Nanobody mutations against a Roseobacteraceae glycosyltransferase

The surface covered by the binder was a largely helical patch, bordered by loop residues, on a glycosyltransferase family 2 protein from Roseobacteraceae. The sequence used may represent only one domain.

Target sequence: MNWGLSATILAPAADILRFAAYHIELGAHRLYIYLDDDNPAAFNPLKDHPKVRVQTCDAAHWKKLGGRRPVKHQARQTMNATHAYHRRAEVDWLIHMDADEFTWMPTSSLCRT

Starting nanobody (VHH) sequence: QVQLVESGGGLVQAGGSLRLSCAASGRTSGIPTMGWFRQAQGKEREFVATIIVLFSVPYYTNSVKGRFTISRDDATNTVYLQMNSLKPEDTAIYYCAAARPTPYGYYSDPDSYDYWGQGTQVTVSS

In silico complex, binder last:
């Protein structure tokens, strides 16, 4: 049984990389990271790691998911979590985490894939 | 447990260079972050540089950007700090530090690091 996580993140690159490194060390099989801004300092190291699937949530991303970038962060998280869920063939269980709340306290939900 | 041993400190003229080394031994697998802090006489320990090991991504305090370079040799679990264009204000005891994994905390906060070396003196004369 392997597990992965998905997260929509708006944070400095150092924090995103620490988040990713922590979960890889914890045993995550795949990390589906959705960068909620243009953040090449995070994107470039993440794109090369075999356990990470990183995407920048630009205008093209939102168009593919059905329209415009949602104004509310929770809506962006939900759309990205659904997108990640449809990639579930890579993991047996997918955890959806909110890694960019004001308190930097993750919230999560567990989905069997 | 992890043991960290620094070397390479010394006395150097302003504008000169030094290379510090930090050899890690013991249970070193899974260390996410290694870095350098310094403490000048009468001051608190301050962040200098860190490397996020998994991604080989460095971060620096502003006063050393462009002058200092942190790097890591995976084969020997050794971290280096190449210090160029040294200034008298760089005079301090330099400490190597290693963190245990956590999703919380800041790479520039000494309280985020569990393992510390003994320190090596760097003195930059004017």
């Amino acid at each position: 049984m392997n597990w992965g996580l998905s997260a929509t993140i708006l944070a400095p690159a150092a924090d995103i990389l620490r988040f990713a490194a922590y979960h890889i060390e914890l045993g995550a099989h795949r990390l589906y990271i959705y960068l909620d801004d243009d953040n090449p300092a995070a994107f470039n190291p993440l794109k090369d790691h075999p356990k990470v699937r990183v995407q920048t949530c630009d205008a093209a991303h939102w168009k593919k998911l059905g329209g415009r970038r949602p104004v509310k962060h929770q809506a962006r998280q939900t759309m990205n979590a659904t997108h990640a869920y449809h990639r579930r063939a890579e993991v047996d269980w997918l955890i959806h985490m909110d890694a960019d709340e004001f308190t930097w306290m993750p919230t999560s939900s567990l989905c069997r894939t | 447990q992890v043991q960290l041993v620094e070397s390479g400190g010394g006395l150097v003229q302003a504008g000169g260079s030094l290379r510090l080394s930090c050899a890690a031994s013991g249970r070193t697998s899974g260390i996410p972050t290694m870095g350098w802090f310094r403490q000048a006489q009468g001051k608190e320990r301050e962040f200098v540089a860190t490397i996020i090991v998994l991604f080989s991504v460095p971060y620096y305090t502003n006063s050393v950007k462009g002058r200092f370079t942190i790097s890591r040799d995976d084969a020997t679990n050794t971290v280096y700090l190449q210090m160029n264009s040294l200034k008298p204000e760089d005079t301090a005891i330099y400490y190597c530090a290693a963190a245990r994994p956590t999703p919380y905390g800041y790479y520039s906060d000494p309280d985020s690091y569990d393992y510390w070396g003994q320190g090596t003196q760097v003195t930059v004369s004017s």

All structures and changes in binding described here were computed, and none was measured. Residues were numbered sequentially along each chain, without an antibody numbering scheme. Each design was made from, and compared with, the best so far, termed the reference. The first reference was the starting nanobody, which could not be placed on the target with confidence.

1. L54W, in CDR2, was predicted to weaken binding. Neither leucine nor the bulkier tryptophan gave a reliable model of the complex, so no contact could be blamed. The mutation was dropped.

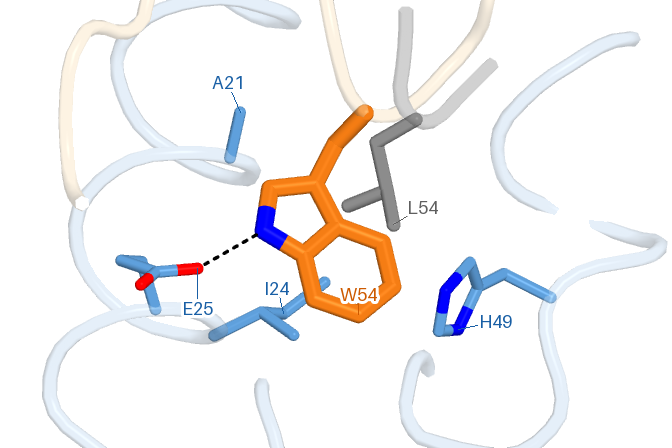
L54W near target Ala21, Ile24, Glu25 and His49, with the old side chain in gray, the new one in orange and target residues in blue. Here and below, any dashes link polar atoms that lie close in one sampled model; the description keeps to bonds found in a majority of the models.

2. With F55M, also in CDR2, computed binding went down. A flexible chain replaced a flat aromatic ring, but the binder's position remained uncertain and contacts offered no explanation. Phe55 was retained.

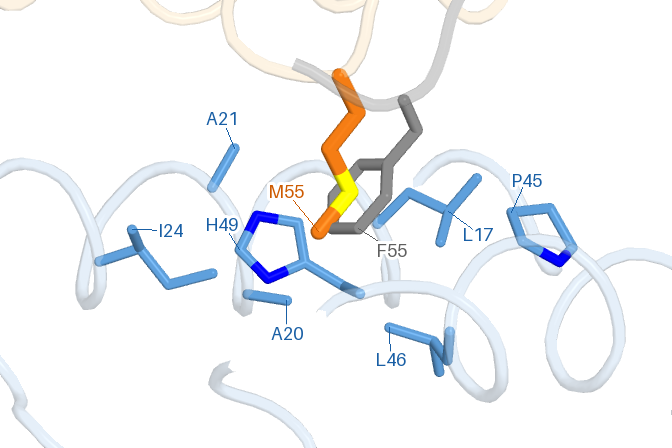
F55M with target Leu17, Ala20, Ala21, Pro45, Leu46 and His49.

3. Y106W, in CDR3, left predicted binding about the same. The tryptophan only grazed target Pro12, Asp15 and Arg18, which suggested that the larger ring found little to pack against. The reference did not change.

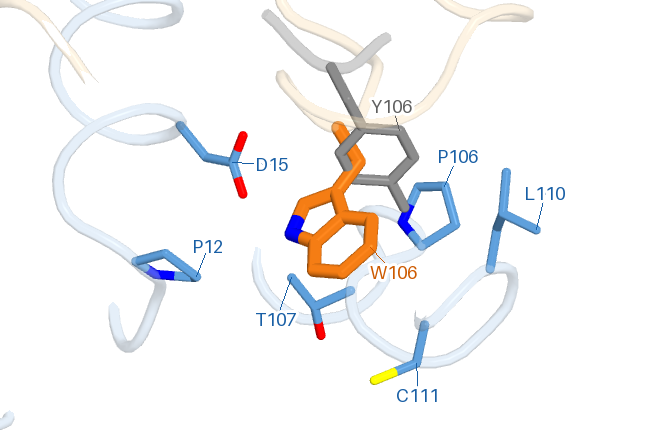
Y106W with target residues including Pro12 and Asp15.

4. L54D was expected to enhance affinity. The nanobody now settled into a defined position, with Asp54 against target Ala21, Ile24 and Glu25. These contacts did not readily explain the gain, since the aspartate lay close to the like charge of Glu25. A shorter, polar side chain may simply have suited the loop better. This design became the reference.

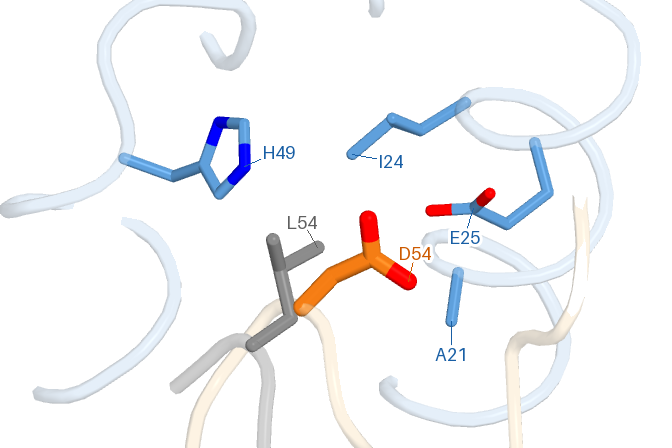
L54D with target Ala21, Ile24, Glu25 and His49.

5. For P32L/I52F, predicted binding was much stronger. In CDR1, Pro32 had rested on target Ala21 and Glu25, whereas Leu32 lay against Arg18, whose long aliphatic stem can support hydrophobic packing. In CDR2, Phe52 kept the isoleucine's contact with target Leu17 and also reached Ala14. Binder Thr102 gained a hydrogen bond to Arg18, and the Gly30 backbone lost one to Glu25. Binder Asp54 eased away from Ala21 and Glu25, plausibly relieving repulsion from the latter. This design alone could not divide the credit, and both mutations entered the reference.

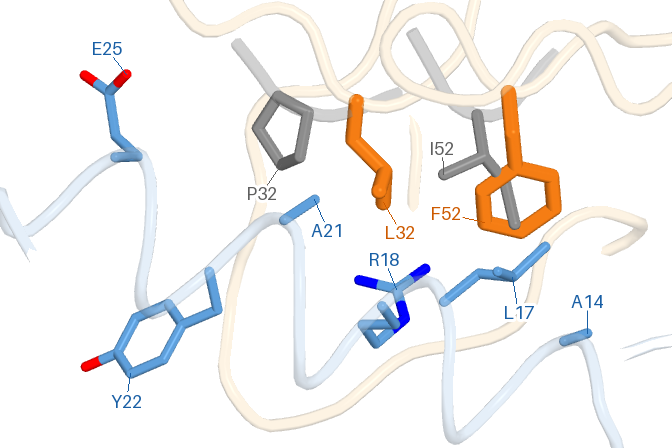
P32L/I52F with target Ala14, Leu17, Arg18, Ala21, Tyr22 and Glu25.

6. The predicted effect of L32K/D54Y/S108W was strongly negative, and the complex could no longer be modelled reliably. Lysine put a positive charge where Leu32 had packed on target Arg18, a likely source of repulsion. Large rings also replaced Asp54, which had only brushed target Ala21 and His49, and Ser108, which had no consistent contact. The causes could not be separated, and all three mutations were discarded.

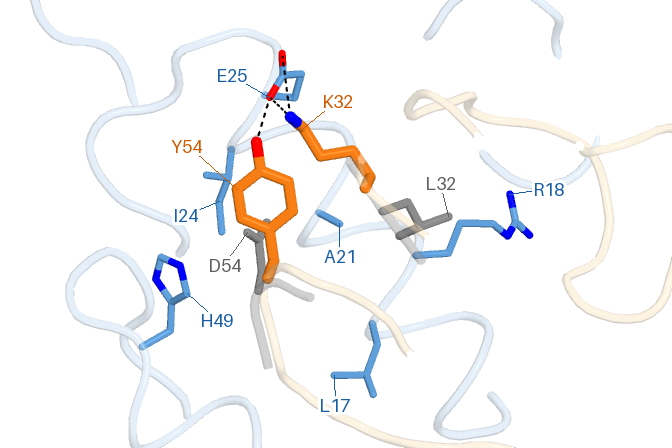
L32K and D54Y with target Leu17, Arg18, Ala21, Ile24, Glu25 and His49.

7. P101V, in CDR3, made no appreciable difference to computed binding. Valine preserved the proline's packing on target Tyr22 and Glu25 and added Ala21, but hydrogen bonds to target Arg18 from binder Thr102 and the Tyr104 backbone disappeared. Gain and loss may have cancelled. The reference kept Pro101.

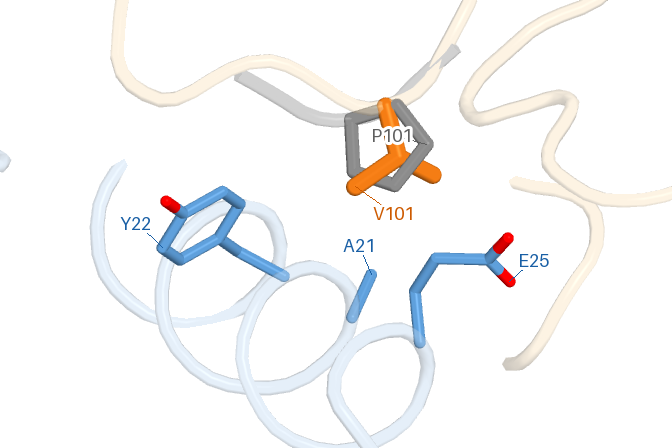
P101V with target Ala21, Tyr22 and Glu25.

8. The reversion F52I was expected to reduce affinity. Isoleucine still met target Leu17 but no longer reached Ala14. Binder Leu32 shifted from Arg18 to Ala21, Thr102 lost its hydrogen bond to Arg18, and Asp54 returned to Ala21 and the like-charged Glu25. This single mutation showed that Phe52 contributed to the predicted gain in design 5, probably both through its own packing and by setting the binder's position. Phe52 stayed.

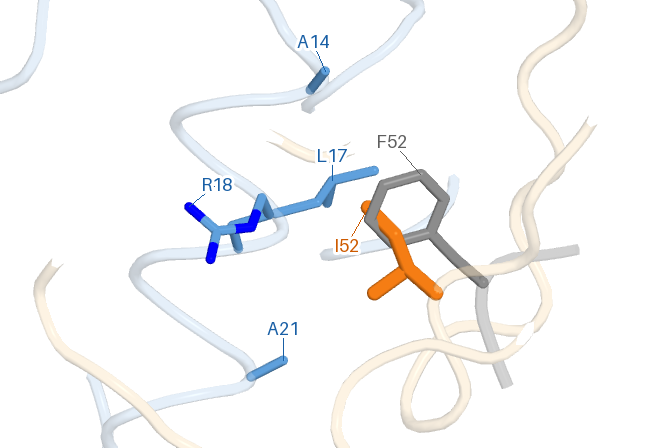
F52I with target Ala14, Leu17, Arg18 and Ala21.

9. V57I/P103R was predicted to weaken binding greatly, and no dependable placement emerged. In the reference, Val57 of CDR2 sat against target Leu17 and Pro45, while Pro103 packed on target Tyr22 and formed a backbone hydrogen bond with target Trp104. Isoleucine may have crowded the first site, or arginine may have loosened CDR3 and added positive charge near target Arg18. Neither was kept.

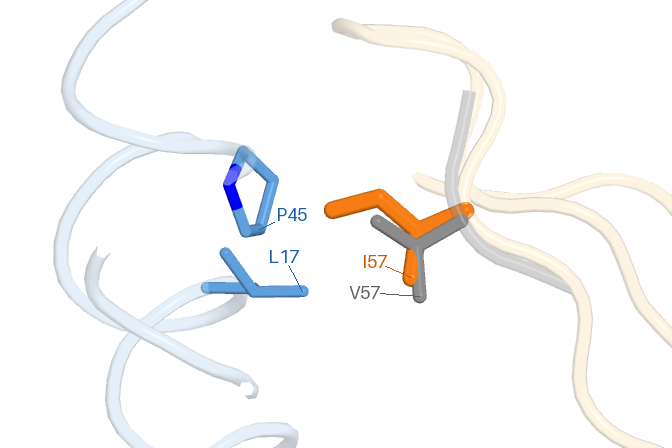
V57I, laid onto the reference pose, with target Leu17 and Pro45.

10. Computed binding went down sharply with G30R/P101D, and the binder's position became uncertain. Gly30 of CDR1 had only skimmed target Glu25, and any attraction between the new arginine and that acid was evidently insufficient. Aspartate brought negative charge to where Pro101 had packed on target Tyr22 and Glu25. That mismatch was a plausible but unisolated cause, and the pair was rejected.

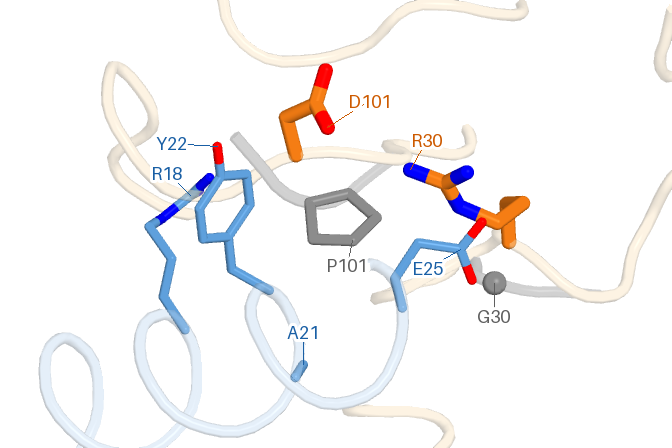
G30R/P101D, laid onto the reference pose, with target Arg18, Ala21, Tyr22 and Glu25.

11. With G30P/Y107S, predicted binding was much weaker. Pro30 packed on target Glu25 more closely than glycine had, but Ser107 gave up the tyrosine's contact with target Ala14 and scarcely reached Arg18. Binder Phe52 gained contact with Arg18, and Asp54 again approached Ala21 and Glu25. Lost aromatic packing, a stiffer CDR1 or renewed repulsion could each have contributed. The reference stood.

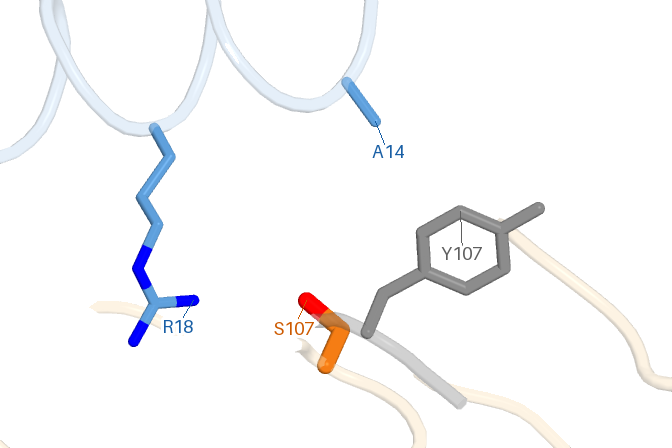
Y107S with target Ala14 and Arg18.

12. V57M/Y104L/Y107F had a large negative predicted effect and yielded no trustworthy complex. Methionine lengthened the side chain facing target Leu17 and Pro45. Leucine replaced binder Tyr104, which had packed on target Trp104 and bonded to Arg18 through its backbone. Phenylalanine kept the ring that had rested on target Ala14 but lacked the hydroxyl. No single mutation could be held responsible, and none was carried forward.

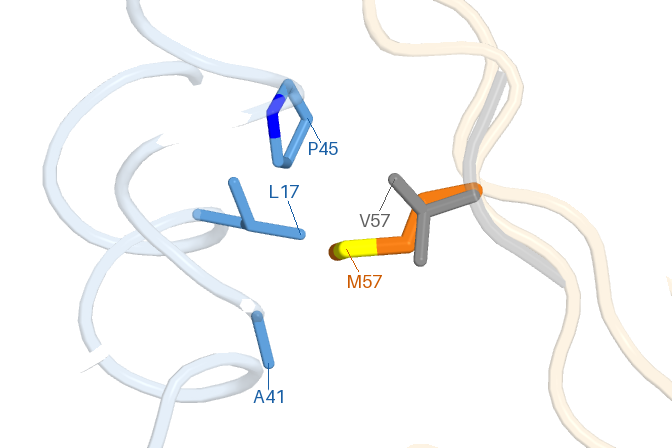
V57M, laid onto the reference pose, with target Leu17, Ala41 and Pro45.

13. T102S was essentially neutral for predicted binding. Thr102 had hydrogen-bonded to target Arg18 through both backbone and side chain, whereas serine made only slight contact with Arg18 and Tyr22. Those bonds therefore seemed dispensable, perhaps because neighbouring CDR3 residues also engaged the arginine. The reference was unchanged.

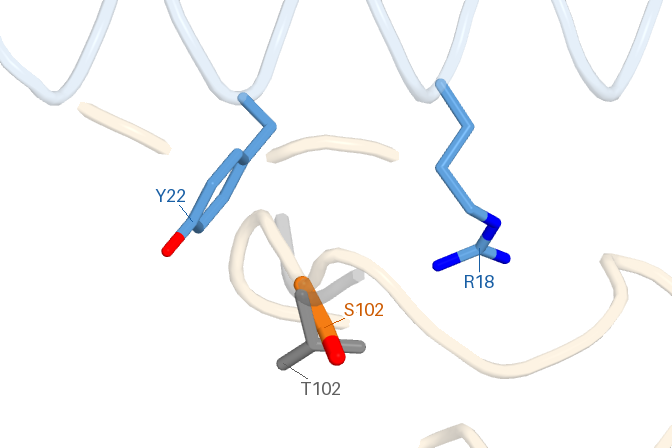
T102S with target Arg18 and Tyr22.

14. P101S/P103K/Y106G was expected to reduce affinity substantially. Ser101 retained only a trace of the proline's packing on target Tyr22 and Glu25, and Lys103 lost the contacts with target Tyr22 and Trp104. Gly106 gave up the tyrosine's light touch on target Asp15 and Arg18. Hydrogen bonds to Arg18 from binder Thr102, Tyr104 and Gly105 also vanished. Removing two prolines while adding a glycine probably left CDR3 too flexible to hold its shape, and the design was set aside.

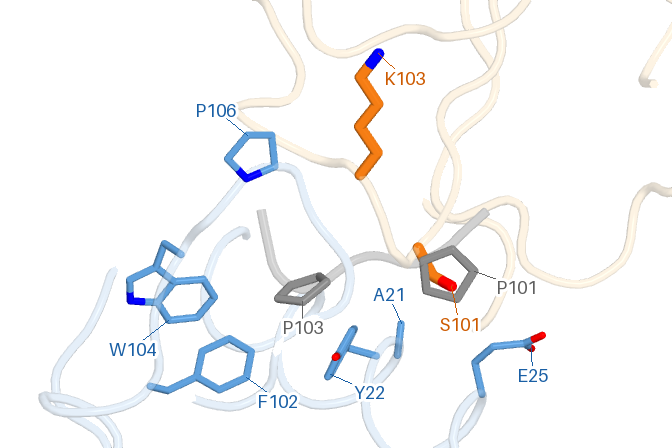
P101S and P103K with target residues including Ala21, Tyr22, Glu25 and Trp104.

15. For G30L/F55M, computed binding fell steeply, and the model no longer fixed the binder in place. Phe55 had occupied a largely hydrophobic pocket formed by target Leu17, Ala20, Ala21, Pro45, Leu46 and His49, which methionine might fill less well. That reading agreed with design 2, although adding leucine at position 30, beside target Glu25, could also have been harmful. Both mutations were dropped.

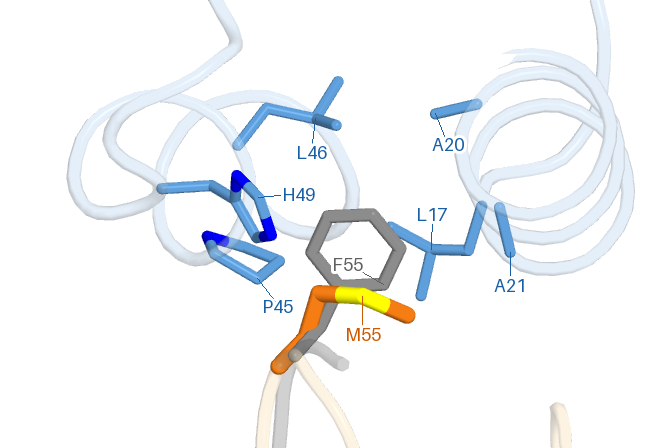
F55M, laid onto the reference pose, with target Leu17, Ala20, Ala21, Pro45, Leu46 and His49.

16. G105D was predicted to weaken binding markedly. Aspartate kept the glycine's backbone hydrogen bond to target Arg18, but binder Thr102 and Tyr104 lost their bonds to it. Similar losses had been tolerated in design 7, so the contacts did not fully explain the result. The loop may have needed glycine's small size or backbone freedom more than a charge complementary to Arg18. Gly105 was retained.

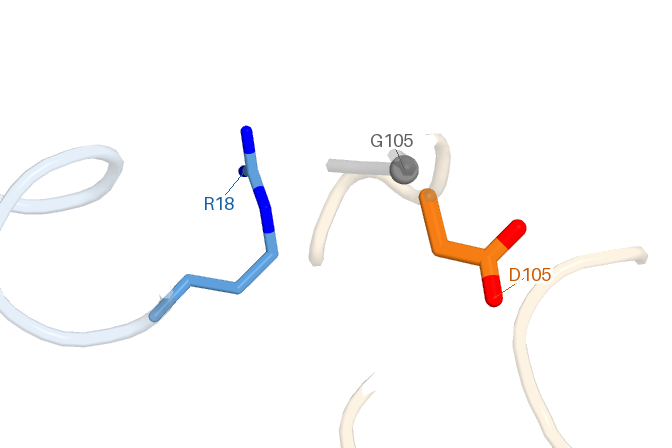
G105D with target Arg18.

17. With V57A/P101V/T102S, predicted binding was stronger. Ala57 kept the valine's contact with target Pro45 but released Leu17. Val101 added target Ala21 to Tyr22 and Glu25, while Ser102 lacked the threonine's hydrogen bonds to Arg18. The binder's Pro103 backbone gained a bond to Arg18 as the Tyr104 backbone lost one. Because P101V and T102S had each been neutral, the gain may have come from the smaller residue at 57 or from the combination; V57A was never tested alone. All three were kept.

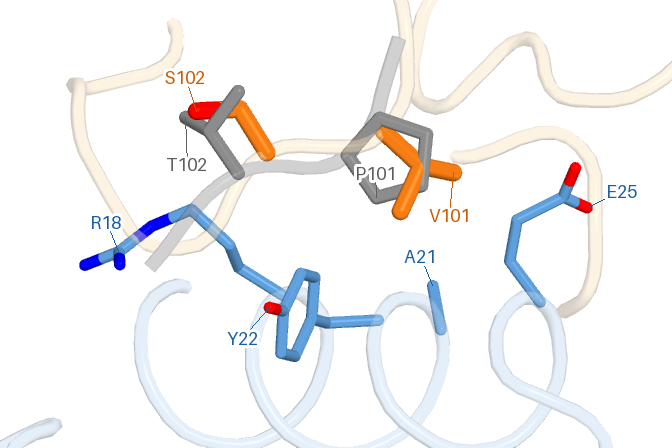
P101V and T102S with target Arg18, Ala21, Tyr22 and Glu25.

Design 17 was the best overall, carrying P32L/I52F/L54D/V57A/P101V/T102S. Its interface was modelled with confidence, and its predicted binding was far stronger than that of the starting nanobody.

Final sequence: QVQLVESGGGLVQAGGSLRLSCAASGRTSGILTMGWFRQAQGKEREFVATIFVDFSAPYYTNSVKGRFTISRDDATNTVYLQMNSLKPEDTAIYYCAAARVSPYGYYSDPDSYDYWGQGTQVTVSS

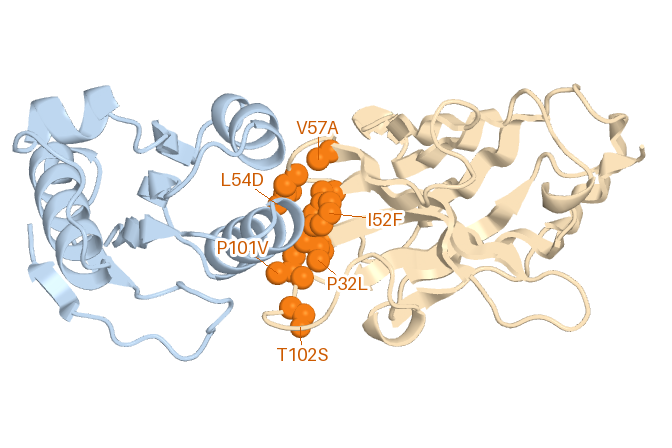
The final complex, with the target in pale blue, the binder in pale orange and side chains that differ from the start as orange spheres.

Overall, the predictions favored a binder that covered the target's nonpolar helical face with aromatic rings. Binder Phe55 filled the pocket between Leu17 and the Pro45–His49 segment, and Phe52 spanned Ala14 and Leu17. Tyr59 and Tyr107 also packed on Ala14, with Tyr59 hydrogen-bonding to its backbone. Target Arg18 was best met by nonpolar Leu32 and by backbone hydrogen bonds from Pro103 and Gly105. Compact nonpolar residues, proline or valine at 101 and proline at 103, suited target Tyr22, and a small one at 57 suited Pro45. At binder position 54, aspartate was preferred to leucine or tryptophan, apparently best when held clear of target Glu25.

The predictions argued against removing the rings at 52 and 55 or placing aspartate at 105. More tentatively, because these mutations were only made in combinations, they disfavored replacing Gly30, enlarging residue 57, altering Tyr104 or Tyr107, introducing positive charge at 32 or 103, and putting polar or acidic side chains at 101.